# Antibody mutations against Moraxella succinate dehydrogenase assembly factor 2

The target is succinate dehydrogenase assembly factor 2 from Moraxella: MSKEPTLHQRRIIYQARRGLKELDYYIDPYVKEHYLLADDDEQSAFERLLGYEDPDLLLFFLGQDSPDDEKVAHLIQKIKTLKYA

The starting antibody Fv, numbered sequentially along each chain: VH: EVQLVESGGGLVQPGGSLRLSCAASGFTGSSRGSHWVRQAPGKGLEWVASINTAVPRISYADSVKGRFTISADTSKNTAYLQMNSLRAEDTAVYYCARKESTDGDPGDIYYWGQGTLVTVSS VL: DIQMTQSPSSLSASVGDRVTITCRASQSIYDFLAWYQQKPGKAPKLLIYSATNLASGVPSRFSGSRSGTDFTLTISSLQPEDFATYYCQQRLSTRFTFGQGTKVEIK

A model of the two together, with the target as the first chain:
């Protein structure tokens, strides 16, 4: 179900484009198909996820490092599942 | 216009302390990290420390861990490097670097300051 | 830590020459590599980010490429203002590491 994004959500979608193939490969499907449909708690976790620098994010997706934030860590696993489905 | 200005360098004796500042201006506020990189005279570049104030993460090079502390004051748009127990091998020009977030171009672009010289000598 | 092995340490070339500088990473770093130019008394200047992308304001004679863990900076036609030291930097790990540098001298 597609939702009309708020101004804040449009800014987040805009910031989610990292411009690095390895990161956009993981993040773009989530933004396109899942972010606006997620509950408030998950959307907030995604916004915090985008606060990490690109090297950190890639290592999280590769399983070589973990964020301290459990909800971001869970979201990383969800996004990886979308990629391998 | 994006600008970074380092300050606080000088001459100090071994075992002494200095605090470096990196004042940023012209950044649009989405910066995720600030970094310190040093260059000893006639030598290459060596990363020293990093801080991300958006999702608090701090990291240090092994050569400075336990002696240096990186911090930031977001209200002043300034990062700091507190250097304690200084050694002769800490003599270097210290640069700060910071990523600028731009509209529609989330590329990995970092801006550097001019550097500030720290000399550790008896 | 990820080691960056840069070669050569120095080179001497004529104006108009094609110059190639290489870095090898000790492990995969994907495209998380930057190239910098540094002139005496100045801060490093970004030339290439994400292994292949030319930074704004950088002349088109500069290019970057990747093959596995081998990265190359190419200057297609060396100019007098290209006298400088060049560094690669890996950006995969937040514990950043640099190549030792390549000093380029104009004959």
């Amino acid at each position: 179900m597609s939702k009309e994004p708020t101004l804040h959500q449009r800014r987040i979608i805009y910031q989610a484009r990292r411009g690095l193939k390895e990161l956009d490969y993981y993040i773009d499907p989530y933004v396109k198909e899942h972010y606006l449909l997620a509950d408030d708690d998950e959307q907030s976790a995604f916004e915090r996820l985008l606060g990490y620098e690109d090297p950190d994010l890639l290592l999280f997706f590769l399983g070589q490092d973990s964020p301290d934030d459990e909800k971001v860590a869970h979201l990383i696993q969800k996004i990886k599942t979308l990629k391998y489905a | 216009e994006v600008q970074l200005v380092e300050s606080g360098g000088g001459l100090v004796q071994p075992g002494g302390s200095l605090r470096l500042s990196c004042a940023a201006s012209g950044f649009t506020g989405s910066s995720r990290g600030s970094h310190w990189v040093r260059q000893a005279p006639g030598k290459g570049l060596e990363w020293v420390a990093s801080i991300n104030t958006a999702v608090p993460r701090i990291s240090y090079a092994d050569s400075v861990k336990g002696r240096f502390t990186i911090s930031a004051d977001t209200s002043k748009n300034t990062a700091y490097l507190q250097m304690n127990s200084l050694r002769a091998e800490d003599t270097a020009v210290y640069y700060c670097a910071r990523k600028e977030s731009t509209d529609g171009d989330p590329g990995d672009i970092y801006y550097w300051g001019q550097g500030t010289l720290v000399t550790v000598s008896s | 830590d990820i080691q960056m092995t840069q070669s050569p340490s120095s080179l001497s070339a004529s104006v108009g020459d094609r110059v190639t500088i290489t870095c090898r990473a000790s492990q995969s770093i994907y495209d998380f590599l930057a190239w910098y130019q540094q002139k005496p008394g100045k801060a490093p200047k970004l030339l290439i980010y994400s292994a292949t992308n030319l930074a704004s304001g950088v002349p088109s004679r500069f290019s970057g490429s990747r093959s596995g863990t081998d990265f190359t900076l190419t200057i297609s036609s060396l100019q007098p203002e290209d006298f400088a030291t060049y560094y690669c930097q890996q950006r995969l790990s937040t514990r950043f590491t640099f190549g030792q540098g390549t000093k380029v001298e104009i004959k």

All structures and outcomes here are computed predictions, with nothing measured in a lab.

## Trial 1: heavy R32S

Heavy R32 packs against target G51 and E53, hydrogen-bonds to the target L50 backbone and sits near target R18. Predicted binding holds with R32S, so the starting design remains the baseline.

Serine makes no stable contact, and heavy R57 loses its salt bridge to target D56. Relief from repulsion by target R18 may offset these losses.

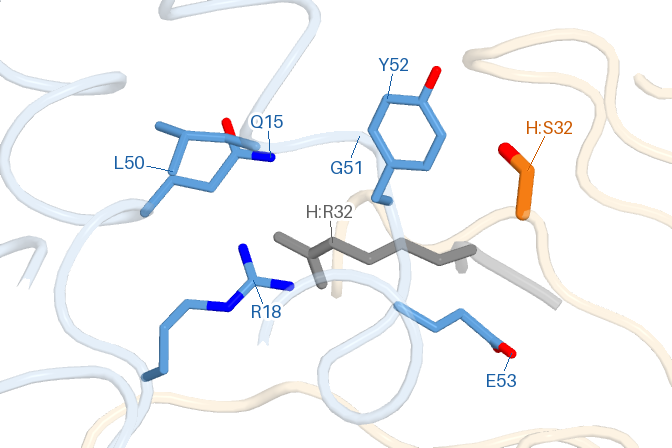
Heavy R32S near target R18, G51 and E53, with the old side chain gray, the new one orange and target residues blue. Dashes in these pictures mark polar contacts in a single prediction; a bond that most other predictions lack is treated as absent in the text.

## Trial 2: light L92F

Light L92, in CDR-L3, rests on target L58 and L59. Neither the baseline nor L92F is predicted to bind better, and leucine stays.

Phenylalanine covers target P55 and L59, but the pose shifts and heavy G33 and H35 lose hydrogen bonds to target E53. Gains and losses seem to cancel.

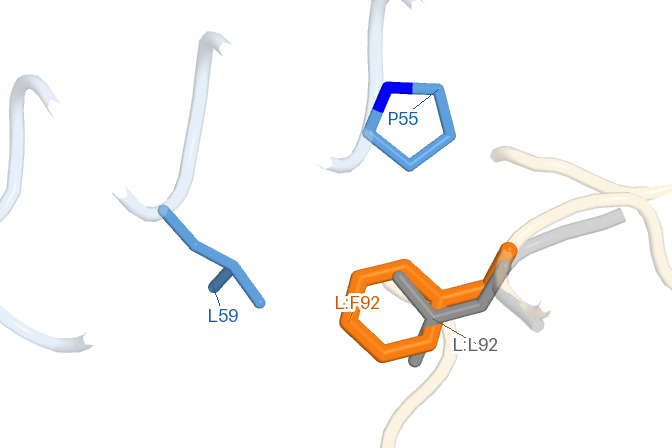
Light L92F with target P55 and L59, the old binder overlaid on the new pose.

## Trial 3: heavy D103P/G107V

In CDR-H3, heavy D103 packs and backbone-bonds with target Y14, while heavy G107 grazes target R18. With both mutations, the antibody is predicted to bind better, and this becomes the baseline.

Proline lies against target Y14 and Q15, valine has no stable contact, and heavy G104 gains a backbone hydrogen bond with target R17. A stiffer, less acidic loop may help, though neither mutation is tested alone.

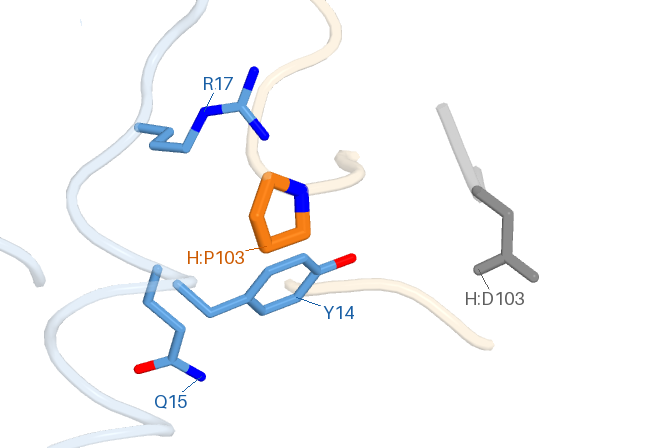
Heavy D103P with target Y14, Q15 and R17, the old binder overlaid on the new pose.

## Trial 4: heavy V55A

Heavy V55, in CDR-H2, covers target G51 and Y52. Once V55A is made, the modelled grip is looser than the baseline's, so valine stays.

Alanine reaches only target Y52. Glycine leaves the target backbone exposed at position 51, and valine probably has the bulk to cover it.

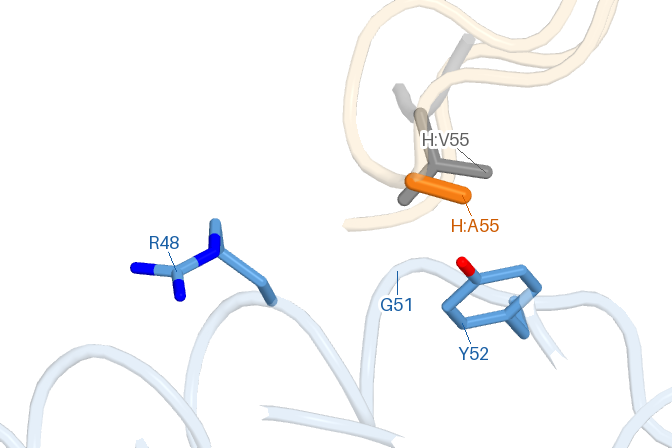
Heavy V55A beside target G51 and Y52.

## Trial 5: heavy R32I/G104Y

Heavy R32 contacts target L50, G51 and E53, and heavy G104 backbone-bonds with target R17. Versus the baseline, this variant is predicted to be a far weaker binder and is dropped.

Isoleucine finds no stable partner and tyrosine only brushes target Y14. The pose shifts, and heavy P103 leaves target Q15. Since R32S was tolerated, I suspect the tyrosine distorts the loop, but the pair cannot prove it.

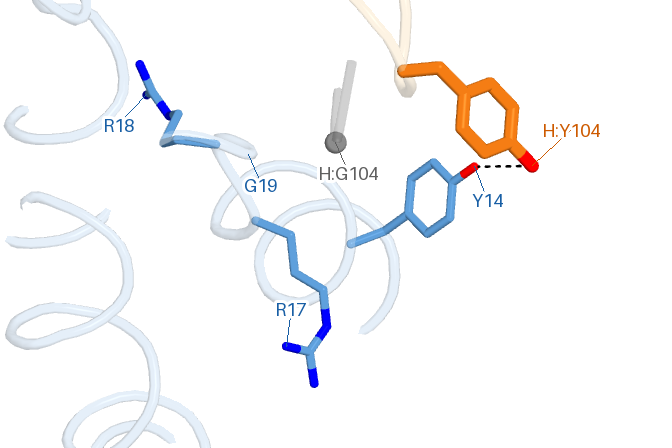
Heavy G104Y near target Y14, R17 and R18.

## Trial 6: heavy N52S

Heavy N52, in CDR-H2, hydrogen-bonds to the target G51 backbone. Predicted binding worsens with N52S, and asparagine stays.

Serine has no lasting contact. It can donate a hydrogen bond, but is probably too short to make this one.

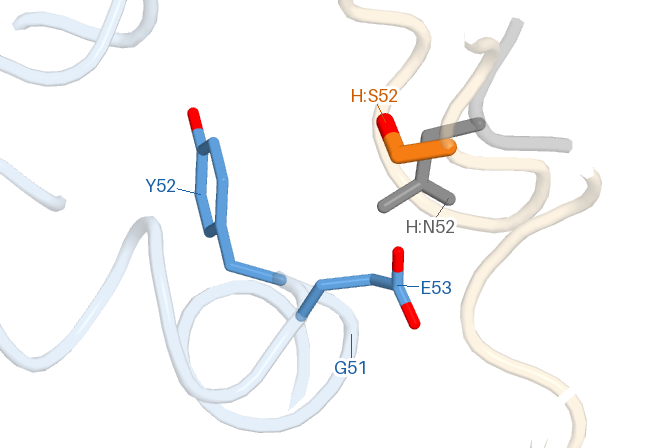
Heavy N52S near target G51, Y52 and E53.

## Trial 7: heavy N52L/A54V

Both residues meet target G51, heavy N52 by hydrogen bonding and heavy A54 by packing. Of the baseline and this variant, the predicted better binder is the baseline.

Leucine grazes target D56 and valine packs on target Y52. In the shifted pose, heavy V55 leaves target G51 and heavy R57 leaves target Y52 and F60. Leucine's inability to hydrogen-bond and crowding by valine could both contribute.

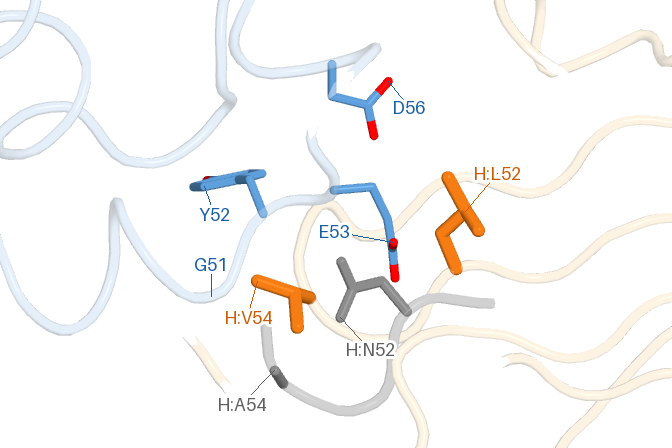
Heavy N52L/A54V with target G51, Y52 and D56.

## Trial 8: heavy R57Q/G104Y

Heavy R57 lies against target Y52 and F60 and forms salt bridges with target D56 and D65. Heavy G104 backbone-bonds with target R17. With these mutations, the antibody is expected to bind far worse, so neither is kept.

Glutamine only skims target Y52, while tyrosine packs on target Y14 and heavy P103 loses target Q15. Arginine's length and charge seem suited to this aromatic, acidic patch, but G104Y appears in both large drops so far and may share the blame.

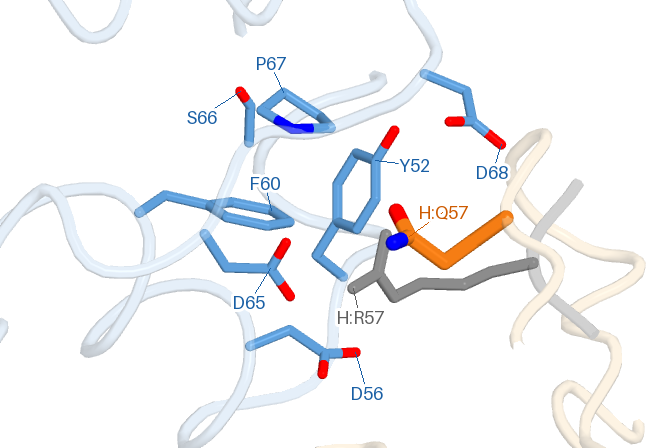
Heavy R57Q near target Y52, D56, F60 and D65.

## Trial 9: heavy N52Q/light F32S

Heavy N52 bonds to the target G51 backbone, and light F32, in CDR-L1, packs on target L58. Once both are mutated, the predicted grip is much looser, and the baseline stands.

Glutamine hydrogen-bonds to target D56 and the target E53 backbone instead. Serine hardly reaches target L20, probably leaving a hydrophobic patch uncovered. Either change could be costly.

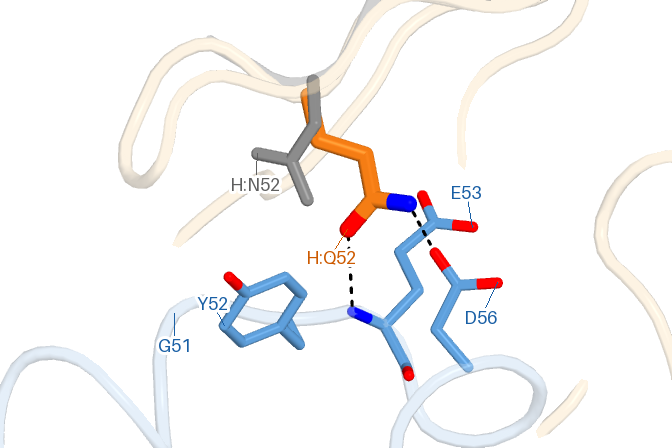
Heavy N52Q with target G51, E53 and D56.

## Trial 10: light T94Y

Light T94, in CDR-L3, only brushes target E53 and D56. T94Y is predicted to be the weaker binder, so threonine stays.

Tyrosine packs on target E53 and heavy K99 gains a salt bridge to it, but heavy R57 comes off target Y52. The bulky ring may disturb more valuable packing than it adds.

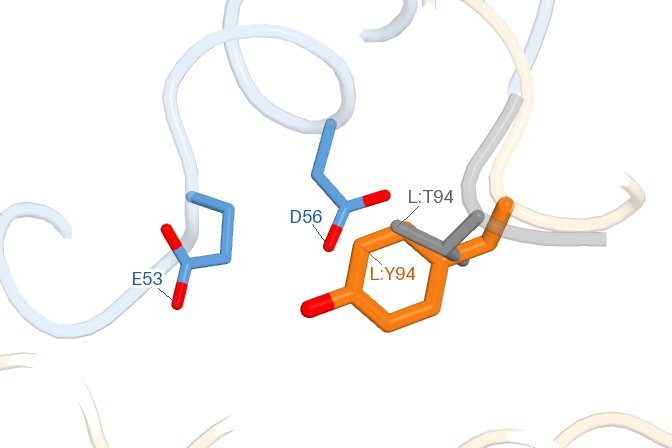
Light T94Y beside target E53 and D56.

## Trial 11: heavy N52Q

This time heavy N52, which bonds to the target G51 backbone, changes alone. Predicted binding worsens with N52Q, and it is discarded.

Glutamine again bonds to target E53 and D56. These extra bonds do not compensate, suggesting that asparagine's exact reach matters. The drop is smaller than in trial 9, which implicates light F32S there.

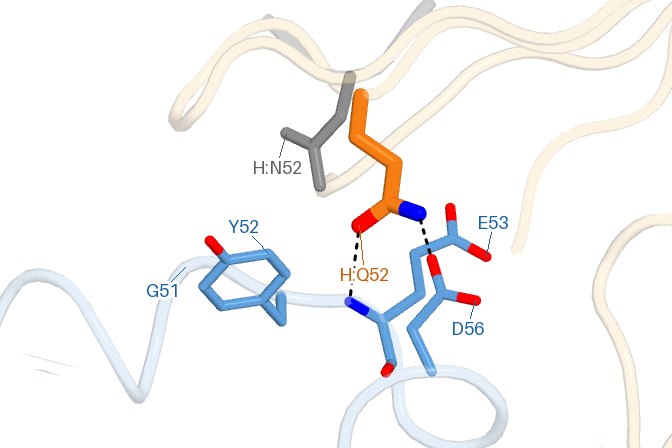
Heavy N52Q with target G51, Y52, E53 and D56.

## Trial 12: heavy N52D/light Q27D

Heavy N52 bonds to the target G51 backbone, while light Q27 grazes target Q64. Between baseline and variant, the baseline is the better predicted binder by a wide margin.

Heavy D52 cannot donate that hydrogen bond and puts negative charge near target E53. Light D27 has no stable contact. The pose shifts, costing heavy V55, R57 and P103 some packing. Repulsion is a plausible cause, though N52D is not isolated.

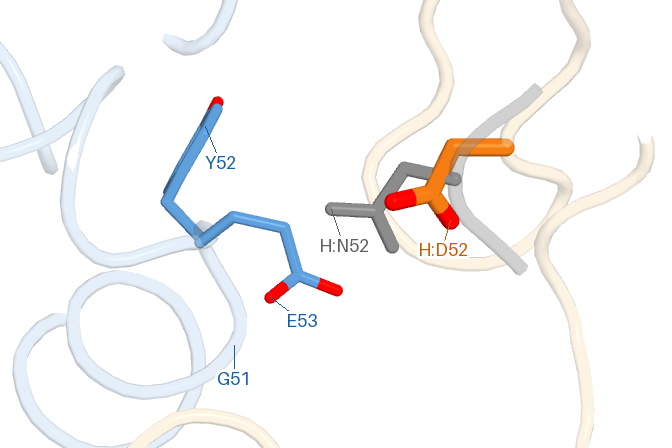
Heavy N52D near target G51 and E53.

## Trial 13: heavy G33R

Heavy G33, in CDR-H1, makes only faint contact with target E53. With G33R, the antibody is expected to bind about equally well, leaving the baseline unchanged.

Arginine packs on target E53 and forms a salt bridge with target D56. However, the pose shifts, heavy R57 loses its own bridge to that aspartate, and heavy N52 loses its hydrogen bond. It looks like an even trade.

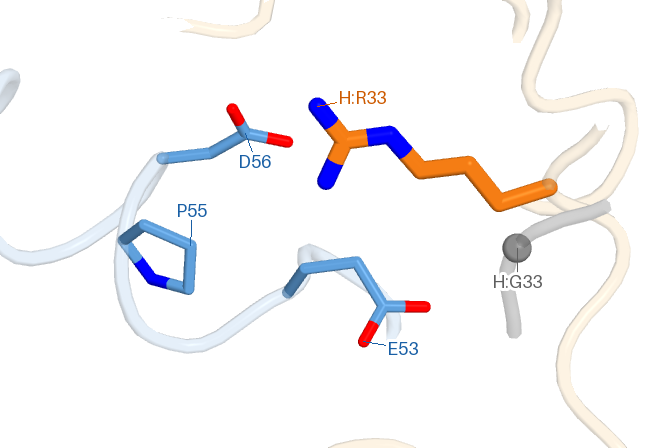
Heavy G33R with target E53, P55 and D56.

## Trial 14: heavy G33S

Heavy G33 again starts out just brushing target E53. Once G33S is made, the modelled grip tightens, and this becomes the baseline.

Serine hydrogen-bonds to target E53. Unlike arginine, it seems small enough to add a bond without displacing its neighbours.

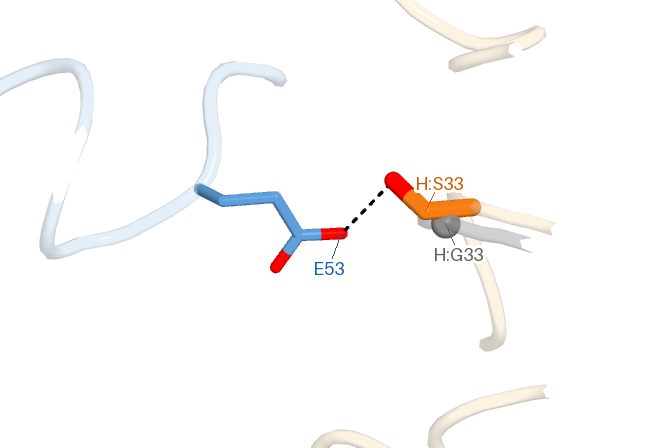
Heavy G33S beside target E53.

## Trial 15: light F32R

Light F32 rests on target P55 and L58. Versus the baseline, F32R is predicted to be much the weaker binder and is dropped.

The variant yields no reliable pose, so its contacts are unknown. A charged side chain likely suits this hydrophobic patch poorly, consistent with the apparent cost of serine here.

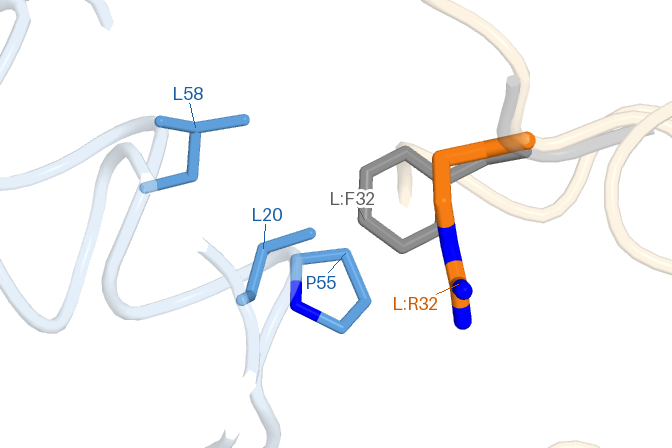
Light F32R overlaid on the earlier design's pose, near target L20, P55 and L58.

## Trial 16: light R95P

Light R95, in CDR-L3, has no stable target contact. Predicted binding improves with R95P, making it the new baseline.

Proline has none either. Light F32 gains packing on target L20 and D54, while heavy A54 and P106 lose packing and heavy G104 loses its bond to target R17. These contacts do not clearly explain the gain, but proline may steady the loop.

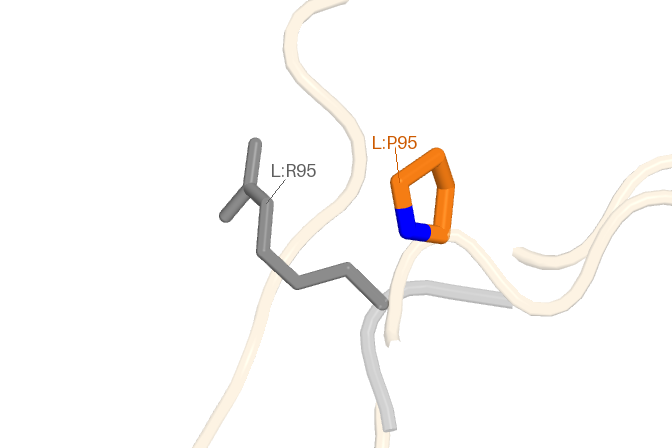
Light R95P, with no target residue close enough to draw.

## Trial 17: light R91K

Light R91, in CDR-L3, grazes target P55. Neither R91K nor the baseline is predicted to bind better, so arginine stays.

Lysine keeps both the charge and the faint contact, which probably explains the tie.

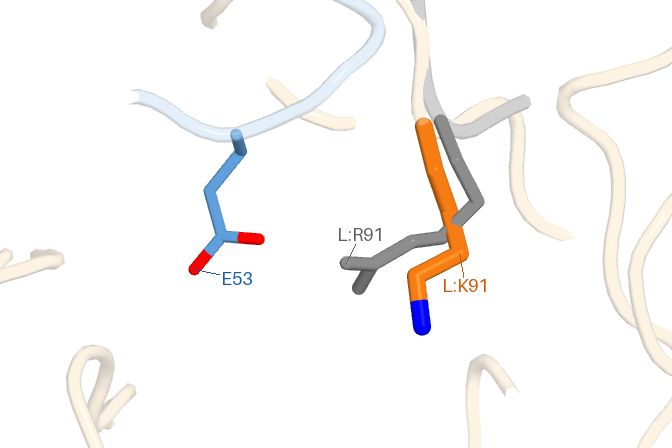
Light R91K near target E53.

## What the target wants

The best design carries heavy G33S/D103P/G107V and light R95P. It is predicted to bind far better than the start, with moderate confidence in the interface.

Its sequence is: VH: EVQLVESGGGLVQPGGSLRLSCAASGFTGSSRSSHWVRQAPGKGLEWVASINTAVPRISYADSVKGRFTISADTSKNTAYLQMNSLRAEDTAVYYCARKESTPGDPVDIYYWGQGTLVTVSS VL: DIQMTQSPSSLSASVGDRVTITCRASQSIYDFLAWYQQKPGKAPKLLIYSATNLASGVPSRFSGSRSGTDFTLTISSLQPEDFATYYCQQRLSTPFTFGQGTKVEIK

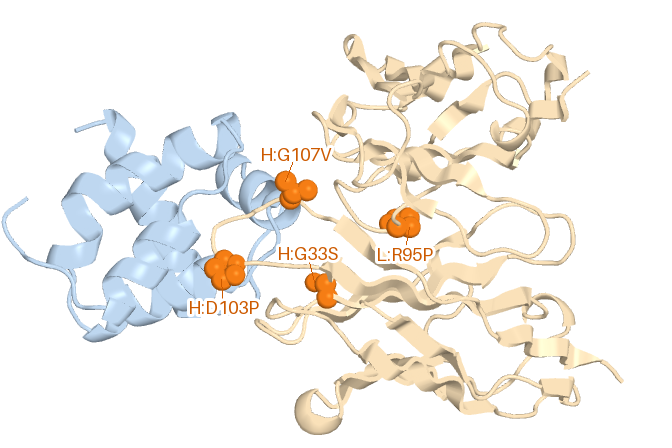
The final complex, with the target pale blue, the binder pale orange and the mutated side chains as orange spheres.

On the heavy chain, the predictions favor a small hydrogen-bond donor at 33 for target E53, which also forms a salt bridge with heavy K99. They prefer asparagine at 52 for the target G51 backbone and valine at 55 over target G51 and Y52. Heavy R57 spans target Y52, F60 and D65 and looks worth keeping, though it was never mutated alone.

On the light chain, they favor hydrophobic side chains: Y30 on target L58 and L62, F32 on target L20 and P55, and leucine or phenylalanine at 92 on target P55 and L59. Proline at light 95 and the heavy P103/V107 pair may help by shaping their loops.

The predictions argue against replacing heavy N52, shrinking heavy V55, making light 32 polar or charged, and putting tyrosine at light 94 or, less certainly, heavy 104. New contacts tend not to pay when they displace existing ones.